Engineer: Which surface of the target does the binder cover?

Analyst: This antibody Fv covers a patch of strands and neighbouring loops on a CheW domain protein from Deinococcus. Everything here, structures and binding outcomes alike, is predicted by computer rather than measured.

Engineer: The target sequence is MAERLLLFRYKGEVLGLPAPLSREVIELDQVAPLPGSRGGLAGLVAASGQARPLLDLHRLAGLPRHQASLGLVAQVGEELLVFPMDEVVGNLTAEETLTTSEMISAPQDTGDYRLDFKVRVINPGVLSSTLQARLTPV

The starting design is VH: EVQLQQSGAELARPGASVKLSCKASGYTFTDHSIQWVKQRPGQGLEWIGAIDPYFDFTRYIQNFKGKATLTADKSSSTAYMQLSSLASEDSAVYYCARHLSFSSRKALDYWGQGTSVTVSS VL: DIVMTQSPASLSMAIGEKVTIRCITSTDTDDELNWYQQKPGEPPKLLISESSNLEPGVPSRFSSSGYGTDFVFTIENMLSEDVADYYCLQYRSQVATFGGGTKLEIK

The two are predicted to dock like this:
């Protein structure tokens, strides 16, 4: 079954998130640090009247370090999380081959000849599990 | 062929609201954002804002926050802009345009024909 | 706020002459600057994207260059059909700003 992806840019990378998970776009004005340094999170930002975790894509997936100006608020598991980004690129109905068993894939061809870029696909289930494993006390 | 067909001229009184439409054809409506531009008589182009029809995400330049409201109807492939609290400075031609969503280039590649709005007492 | 300064505001040129229009941005925009042509009674038309990429069907006498904050648009050998208004546009972080425009006339 083809899946619709929201495409967004982060420091020259294009990432794809399952479209039904997206909620809103926010500006990243103030990022509050998290107590006790937590792997995979860059801090907290205000979204929808609450503090929401901002992801650190460098620590999570080895993407370049980058101070993004926008955040994509998305439902990942039971949590609203924020992906740092520079812009919404658009949306795409993905071919079945545009998938991943990893948290965030390597860049893949989209199968859409109109696109001049590759996409890193986000697996929200693996992301949720990875964040819980990294953030849950032993 | 990509086309953006805009609604006809509007005549309104100060303080009223108008709702302009922009019907897209020749492409998948939800794949591209629709952006809106104002041009007063004899003056230049002024960017208003954009809507992503799939997500209903909107963005506005500061001067148009509270003045313009962008919406979209996926079933009719039509984008709308409502202008509220009309004043004489809102008299202008308003364009809708399509953004190049499937390219790393950022450009408005197809434009509607424009809708004239006249606010008179 | 990104401020776009486009000059000159108007230009009168003879057929065959070289037209030069400049656009200065208040903030570094890399190569994310476009040029549009607008003839009377018509919507704007995209001529050049990302500072230097001619759109399909645009004559080679049109060109542009620049990076960062200083951009130049050129028409070699002006023709009568080039009479129009010209605008630069920067588009960054999903918000765009037009330059003030340049009215090009024959004289």
């Amino acid at each position: 079954m083809a899946e619709r992806l929201l495409l967004f840019r982060y420091k020259g990378e294009v990432l794809g998130l399952p479209a039904p998970l997206s909620r809103e776009v926010i500006e990243l004005d103030q990022v509050a640090p998290l107590p006790g340094s937590r792997g995979g999170l860059a801090g907290l930002v205000a979204a929808s009247g609450q503090a929401r975790p901002l992801l650190d894509l460098h620590r999570l997936a080895g993407l370049p370090r980058h101070q993004a100006s926008l955040g994509l608020v998305a439902q990942v598991g039971e949590e609203l999380l924020v992906f740092p980004m520079d812009e919404v690129v658009g949306n795409l109905t993905a071919e079945e081959t545009l998938t991943t068993s990893e948290m965030i894939s390597a860049p893949q061809d989209t199968g859409d000849y109109r696109l001049d870029f590759k996409v890193r696909v986000i697996n929200p289930g693996v992301l949720s599990s990875t964040l819980q494993a990294r953030l849950t006390p032993v | 062929e990509v086309q953006l067909q805009q609604s006809g001229a509007e005549l309104a009184r100060p303080g009223a609201s108008v709702k302009l439409s922009c019907k897209a054809s020749g492409y998948t409506f939800t794949d591209h954002s629709i952006q809106w531009v104002k041009q007063r008589p004899g003056q230049g182009l002024e960017w208003i804002g954009a809507i992503d029809p799939y997500f209903d995400f909107t963005r506005y330049i500061q001067n148009f926050k509270g003045k313009a409201t962008l919406t979209a109807d996926k079933s009719s492939s039509t984008a709308y802009m409502q202008l509220s609290s009309l004043a004489s400075e809102d008299s202008a031609v308003y364009y809708c345009a399509r953004h190049l969503s499937f390219s790393s280039r950022k450009a408005l590649d197809y434009w509607g024909q424009g809708t004239s709005v006249t606010v008179s007492s | 706020d990104i401020v776009m300064t486009q000059s000159p505001a108007s230009l009168s040129m003879a057929i065959g002459e070289k037209v030069t229009i400049r656009c200065i941005t208040s903030t570094d925009t890399d190569d994310e600057l476009n040029w549009y042509q607008q003839k009377p009674g018509e919507p704007p038309k995209l001529l050049i994207s990302e500072s230097s990429n001619l759109e399909p069907g645009v004559p080679s006498r049109f060109s542009s260059s620049g990076y960062g904050t200083d951009f130049v648009f050129t028409i070699e050998n002006m023709l009568s059909e080039d009479v129009a208004d010209y605008y630069c546009l920067q588009y960054r972080s999903q918000v765009a700003t037009f330059g003030g425009g340049t009215k090009l006339e024959i004289k």

Analyst: Binder residues carry H: or L: for the heavy or light chain, and target residues have no prefix. Numbering is sequential along each chain. The best design so far is the reference, beginning with this one.

Engineer: Is binding enhanced by H:D109M?

Analyst: No, predicted binding is diminished. This CDR-H3 aspartate has no stable target contact, and the mutant has no reliable pose. The aspartate may support the loop's shape, but the contacts cannot tell us.

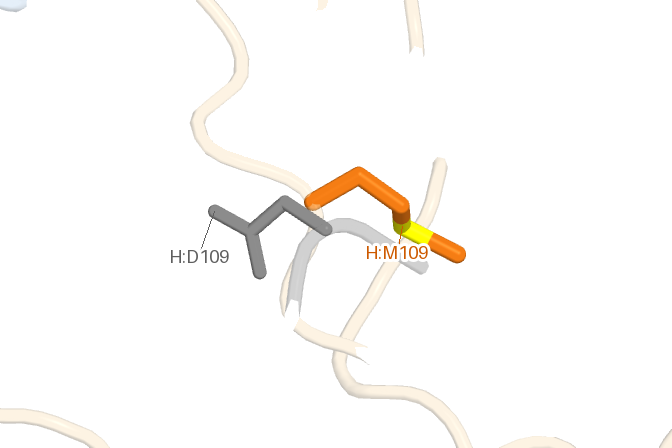
H:D109M, with the old side chain gray and the new one orange; target residues, blue in these close-ups, are too distant to appear. The close-ups each come from a single predicted structure, whose polar contacts are dashed; the description keeps to bonds found in a majority of the models.

Engineer: Does H:S103G+H:K106R improve the fit?

Analyst: No, modelled binding worsens. In the reference's CDR-H3, H:S103 hydrogen-bonds to D116 and H:K106 forms a salt bridge with E87. The mutant's placement is uncertain. Glycine removes the hydroxyl and may loosen the loop, though this pair cannot separate the two effects.

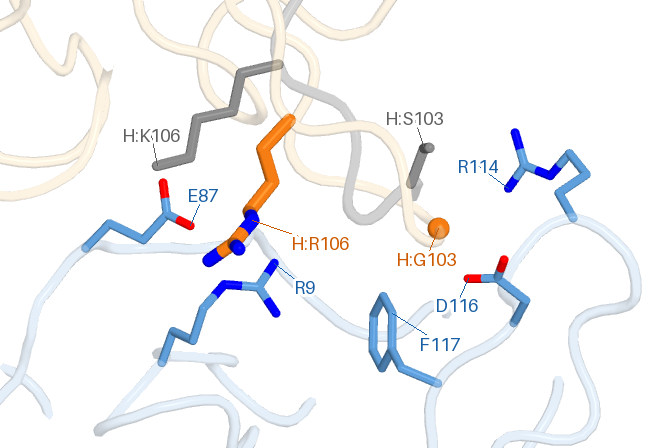
H:S103G+H:K106R with target residues R9, E87, R114, D116 and F117.

Engineer: Is the interaction likely to be reinforced by H:R59W+H:S103W?

Analyst: No, it is likely undermined. H:R59 in CDR-H2 only grazes L70, while H:S103 has its bond to D116. No dependable pose emerges with the tryptophans, either of which could be too bulky.

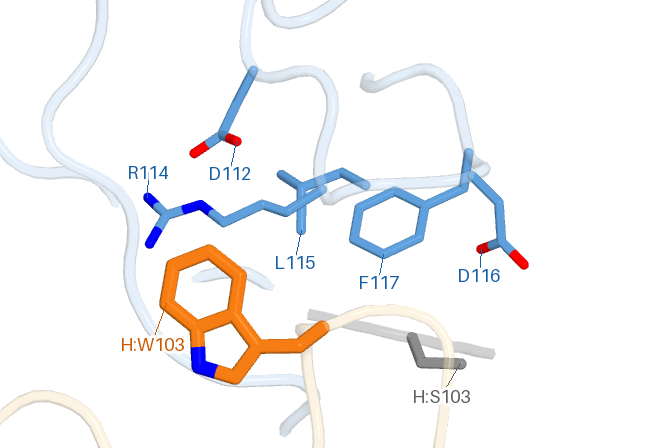
H:S103W with target residues D112, R114, L115, D116 and F117.

Engineer: Does H:D52F+H:K106R enhance binding?

Analyst: Yes, predicted binding is greatly enhanced, and this becomes the reference. H:D52 in CDR-H2 only brushes V88, G90 and N91, whereas phenylalanine rests against L6, V88 and G90. A nonpolar ring plausibly suits that patch better than a charge. H:R106 keeps the E87 salt bridge and lies against R9 despite their like charges. Nearby, H:Y54 gains a hydrogen bond to the A19 backbone. Neither mutation is tested alone, so they share the credit.

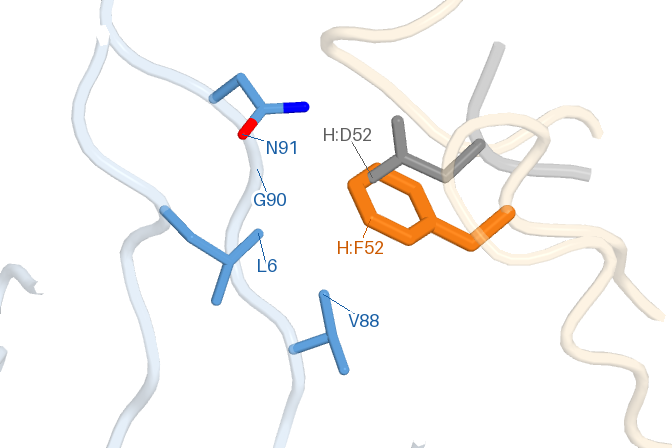
H:D52F with target residues L6, V88, G90 and N91.

Engineer: Is complementarity improved by H:F102I+L:Q94T?

Analyst: No, computed binding worsens. H:F102 in CDR-H3 spans L7, V89, G90, N91, L115 and F117, of which isoleucine retains only V89 and L115. In CDR-L3, L:Q94 lies against E87 and hydrogen-bonds to the V88 backbone, while threonine merely skims D86. Either loss could matter.

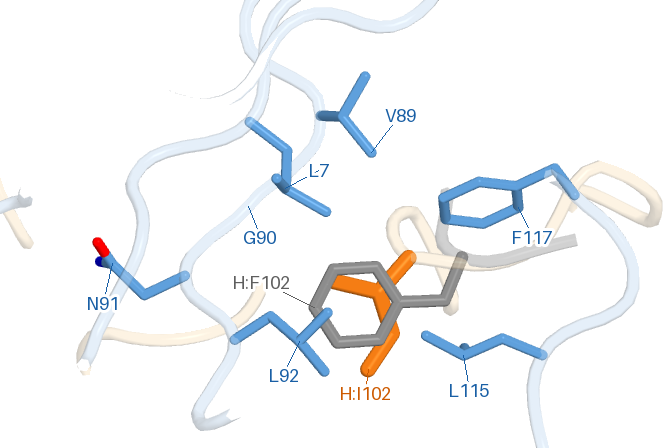
H:F102I with target residues L7, V89, G90, N91, L115 and F117.

Engineer: Would H:F52Y+H:Y54T reinforce the interaction?

Analyst: No, it is likely undermined. Tyrosine at H:52 keeps V88 but loses L6 and G90, perhaps because its hydroxyl fits poorly there. Threonine at H:54 gives up the A19 backbone bond and the ring's packing against A19 and N91, hardly reaching the latter.

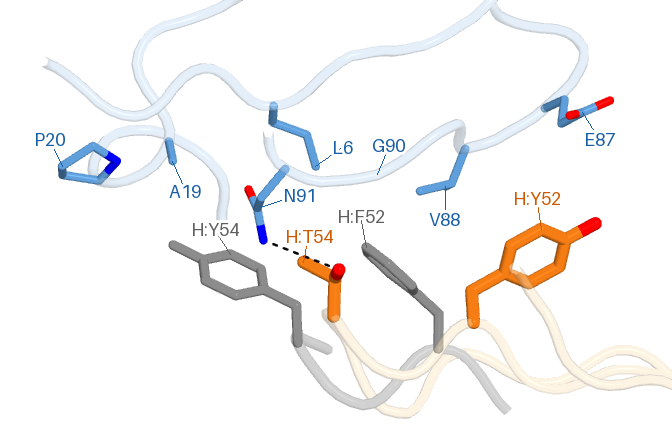
H:F52Y+H:Y54T with target residues L6, A19, V88, G90 and N91.

Engineer: Is binding enhanced by H:F57I+H:F102L?

Analyst: No, it is predicted to be sharply diminished. The mutant gives up the H:F57 ring in CDR-H2, which covers V25 and L70, together with the broadly packed H:F102 ring. Without a trustworthy pose, the new contacts are unknown.

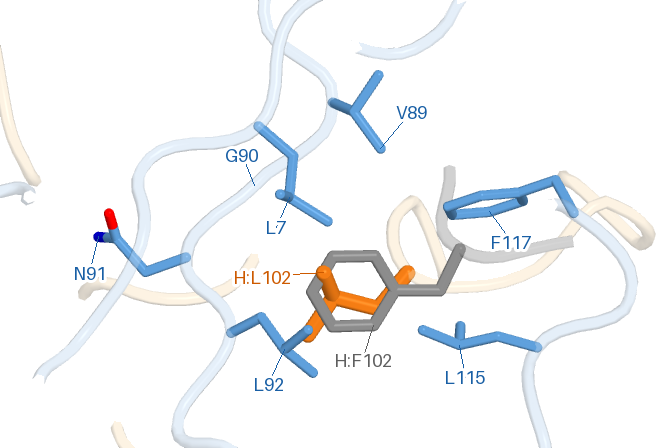
H:F102L with target residues L7, V89, G90, N91, L115 and F117.

Engineer: Does H:F57H+H:F102L improve the fit?

Analyst: No, modelled binding worsens. Histidine holds V25 but loses L70, leucine keeps just V89 and G90, and L:Q94 loses its backbone bond. The drop is smaller than with isoleucine, and only H:57 differs between these mutants, which suggests that a flat ring suits that position.

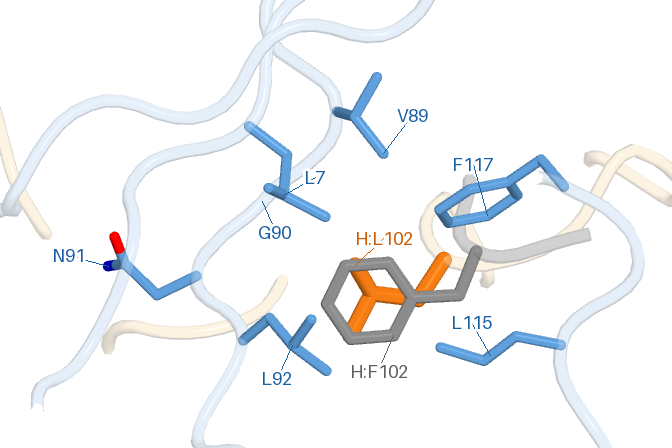
H:F102L with target residues L7, V89, G90, N91, L115 and F117.

Engineer: Is L:Q94N likely to reinforce the interaction?

Analyst: Yes, likely by a large margin, making this the new reference. Asparagine keeps the E87 contact and the V88 backbone bond, and adds packing against V88. The shorter amide may let the surfaces sit closer. Elsewhere, H:D31 gains a salt bridge with R114 and H:F57 reaches V88, while H:Y54 loses its A19 bond, so the benefit may involve the whole interface settling.

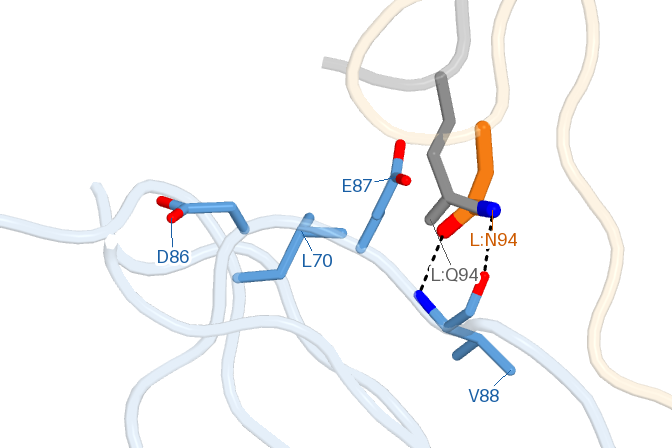
L:Q94N with target residues L70, D86, E87 and V88.

Engineer: Does H:D31N enhance binding?

Analyst: No, predicted binding is greatly diminished. Asparagine at this CDR-H1 position still touches N91, but loses the R114 salt bridge and the backbone-to-backbone bond with N91. The salt bridge between H:R59 and E27 also disappears. With size almost unchanged, the missing negative charge is the probable cause.

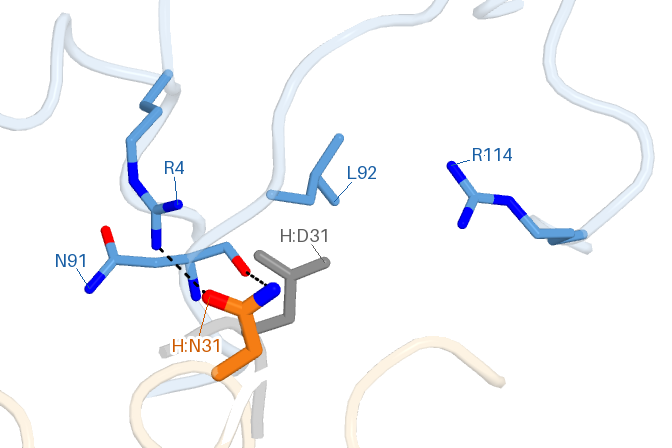
H:D31N with target residues R4, N91, L92 and R114.

Engineer: Is the fit improved by H:F102L+L:S93N?

Analyst: No, computed binding is about the same, so the reference stays. H:F102 now contacts N91, L92, R114 and L115 and makes a backbone bond with D116, whereas leucine touches only G90 and N91. L:S93 in CDR-L3 has only glancing contacts, but as asparagine its backbone hydrogen-bonds to E87. Gains and losses may cancel.

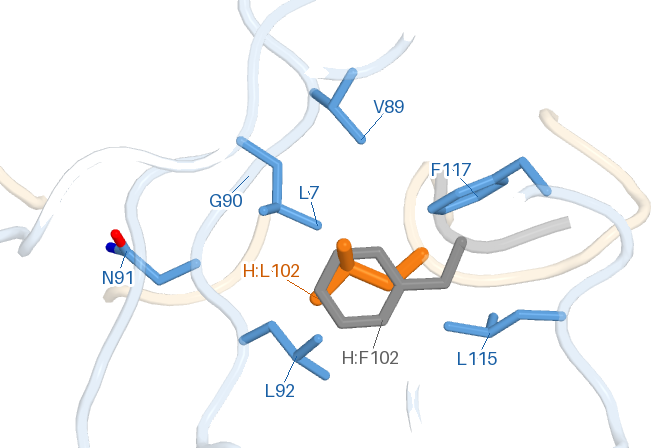
H:F102L with target residues G90, N91, L92, L115 and F117.

Engineer: Would H:F55L+L:V95R reinforce the interaction?

Analyst: Yes, it is likely reinforced, and the pair is carried forward. In CDR-H2, leucine keeps the phenylalanine's contact with L6 and trades E24 and V25 for S22 and R23. L:V95 in CDR-L3 has no lasting contact, but the long, positive arginine forms a salt bridge with E27. H:Y54 regains its A19 bond, while H:D31 loses its bridge to R114. The new charge pair is a plausible contributor, though its effect is not isolated.

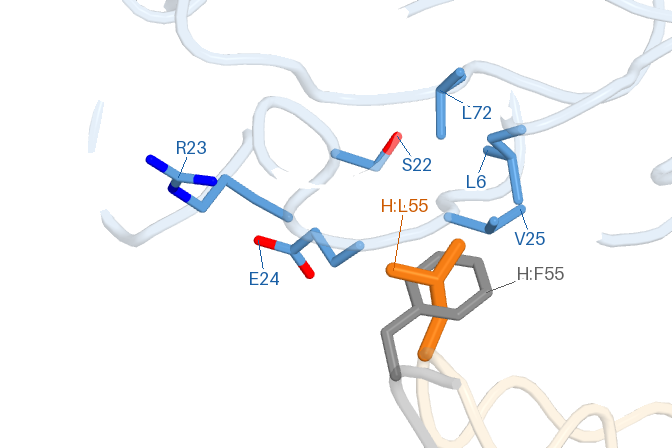
H:F55L with target residues L6, S22, R23, E24 and V25.

Engineer: Is binding enhanced by H:Y54W+H:R106Q?

Analyst: No, predicted binding is diminished. Tryptophan shifts onto V88, G90 and N91, abandoning A19 and its backbone bond. Glutamine replaces the E87 salt bridge with a neutral hydrogen bond and leaves R9. Relieving the like-charge pairing evidently does not make up for the combined losses.

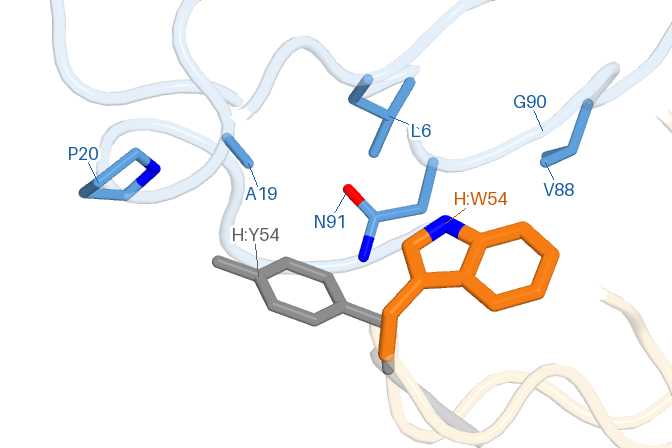
H:Y54W with target residues L6, A19, V88, G90 and N91.

Engineer: Does H:F102L+L:S51A improve complementarity?

Analyst: No, modelled binding is essentially unchanged, and the reference stands. Leucine keeps N91 and exchanges L92, R114 and L115 for L7 and G90, while H:S103 loses its D116 bond. L:51 in CDR-L2 has no persistent contact as either residue. Leucine therefore seems tolerable at H:102 in this background.

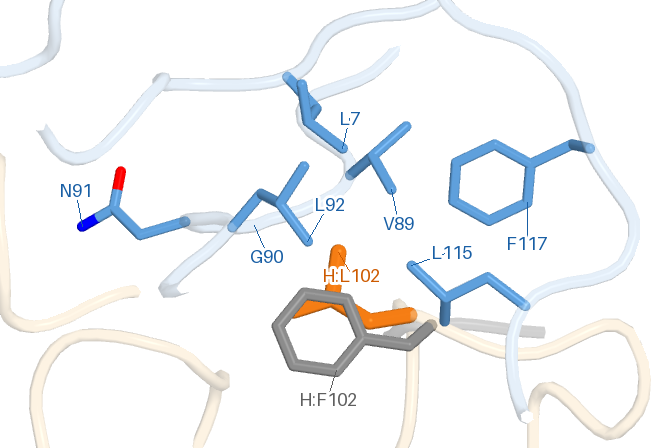
H:F102L with target residues L7, G90, N91, L92 and L115.

Engineer: Which design comes out best overall?

Analyst: The one carrying H:D52F+H:F55L+H:K106R+L:Q94N+L:V95R. It is predicted to bind far better than the start, with a confidently modelled interface.

Its sequence is VH: EVQLQQSGAELARPGASVKLSCKASGYTFTDHSIQWVKQRPGQGLEWIGAIFPYLDFTRYIQNFKGKATLTADKSSSTAYMQLSSLASEDSAVYYCARHLSFSSRRALDYWGQGTSVTVSS VL: DIVMTQSPASLSMAIGEKVTIRCITSTDTDDELNWYQQKPGEPPKLLISESSNLEPGVPSRFSSSGYGTDFVFTIENMLSEDVADYYCLQYRSNRATFGGGTKLEIK

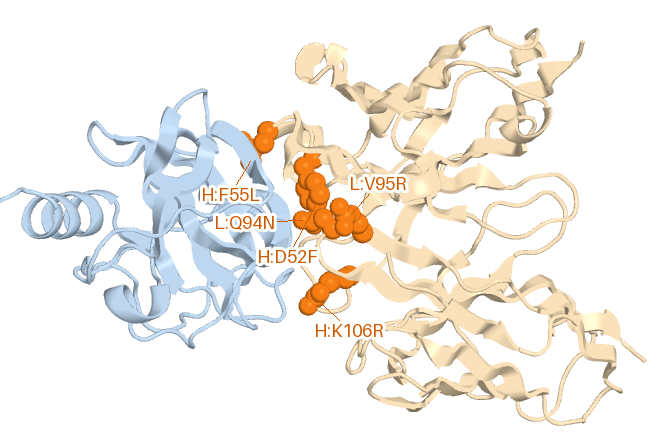
The final complex, with the target pale blue, the binder pale orange and the mutated side chains as orange spheres.

Engineer: What does this target want from a binder?

Analyst: The predictions favor nonpolar packing across its strands, with phenylalanine at H:52 against V88, a ring at H:57 against V25, and leucine at H:55 beside L6. H:102 keeps phenylalanine, although leucine is tolerated in some backgrounds. They also favor hydrogen bonds to the target's backbone, from tyrosine at H:54 to A19 and asparagine at L:94 to V88, along with serines at H:103 and H:104 facing D116.

Around these, the favored design matches charges: aspartate at H:31 near R4 and R114, and arginines at H:106 for E87 and at H:59 and L:95 for E27. The predictions argue against neutralizing H:D31 or swapping H:D109 for methionine. On the weaker evidence of paired mutations, they also discourage replacing H:Y54, H:S103 or H:R106, or putting isoleucine at H:57.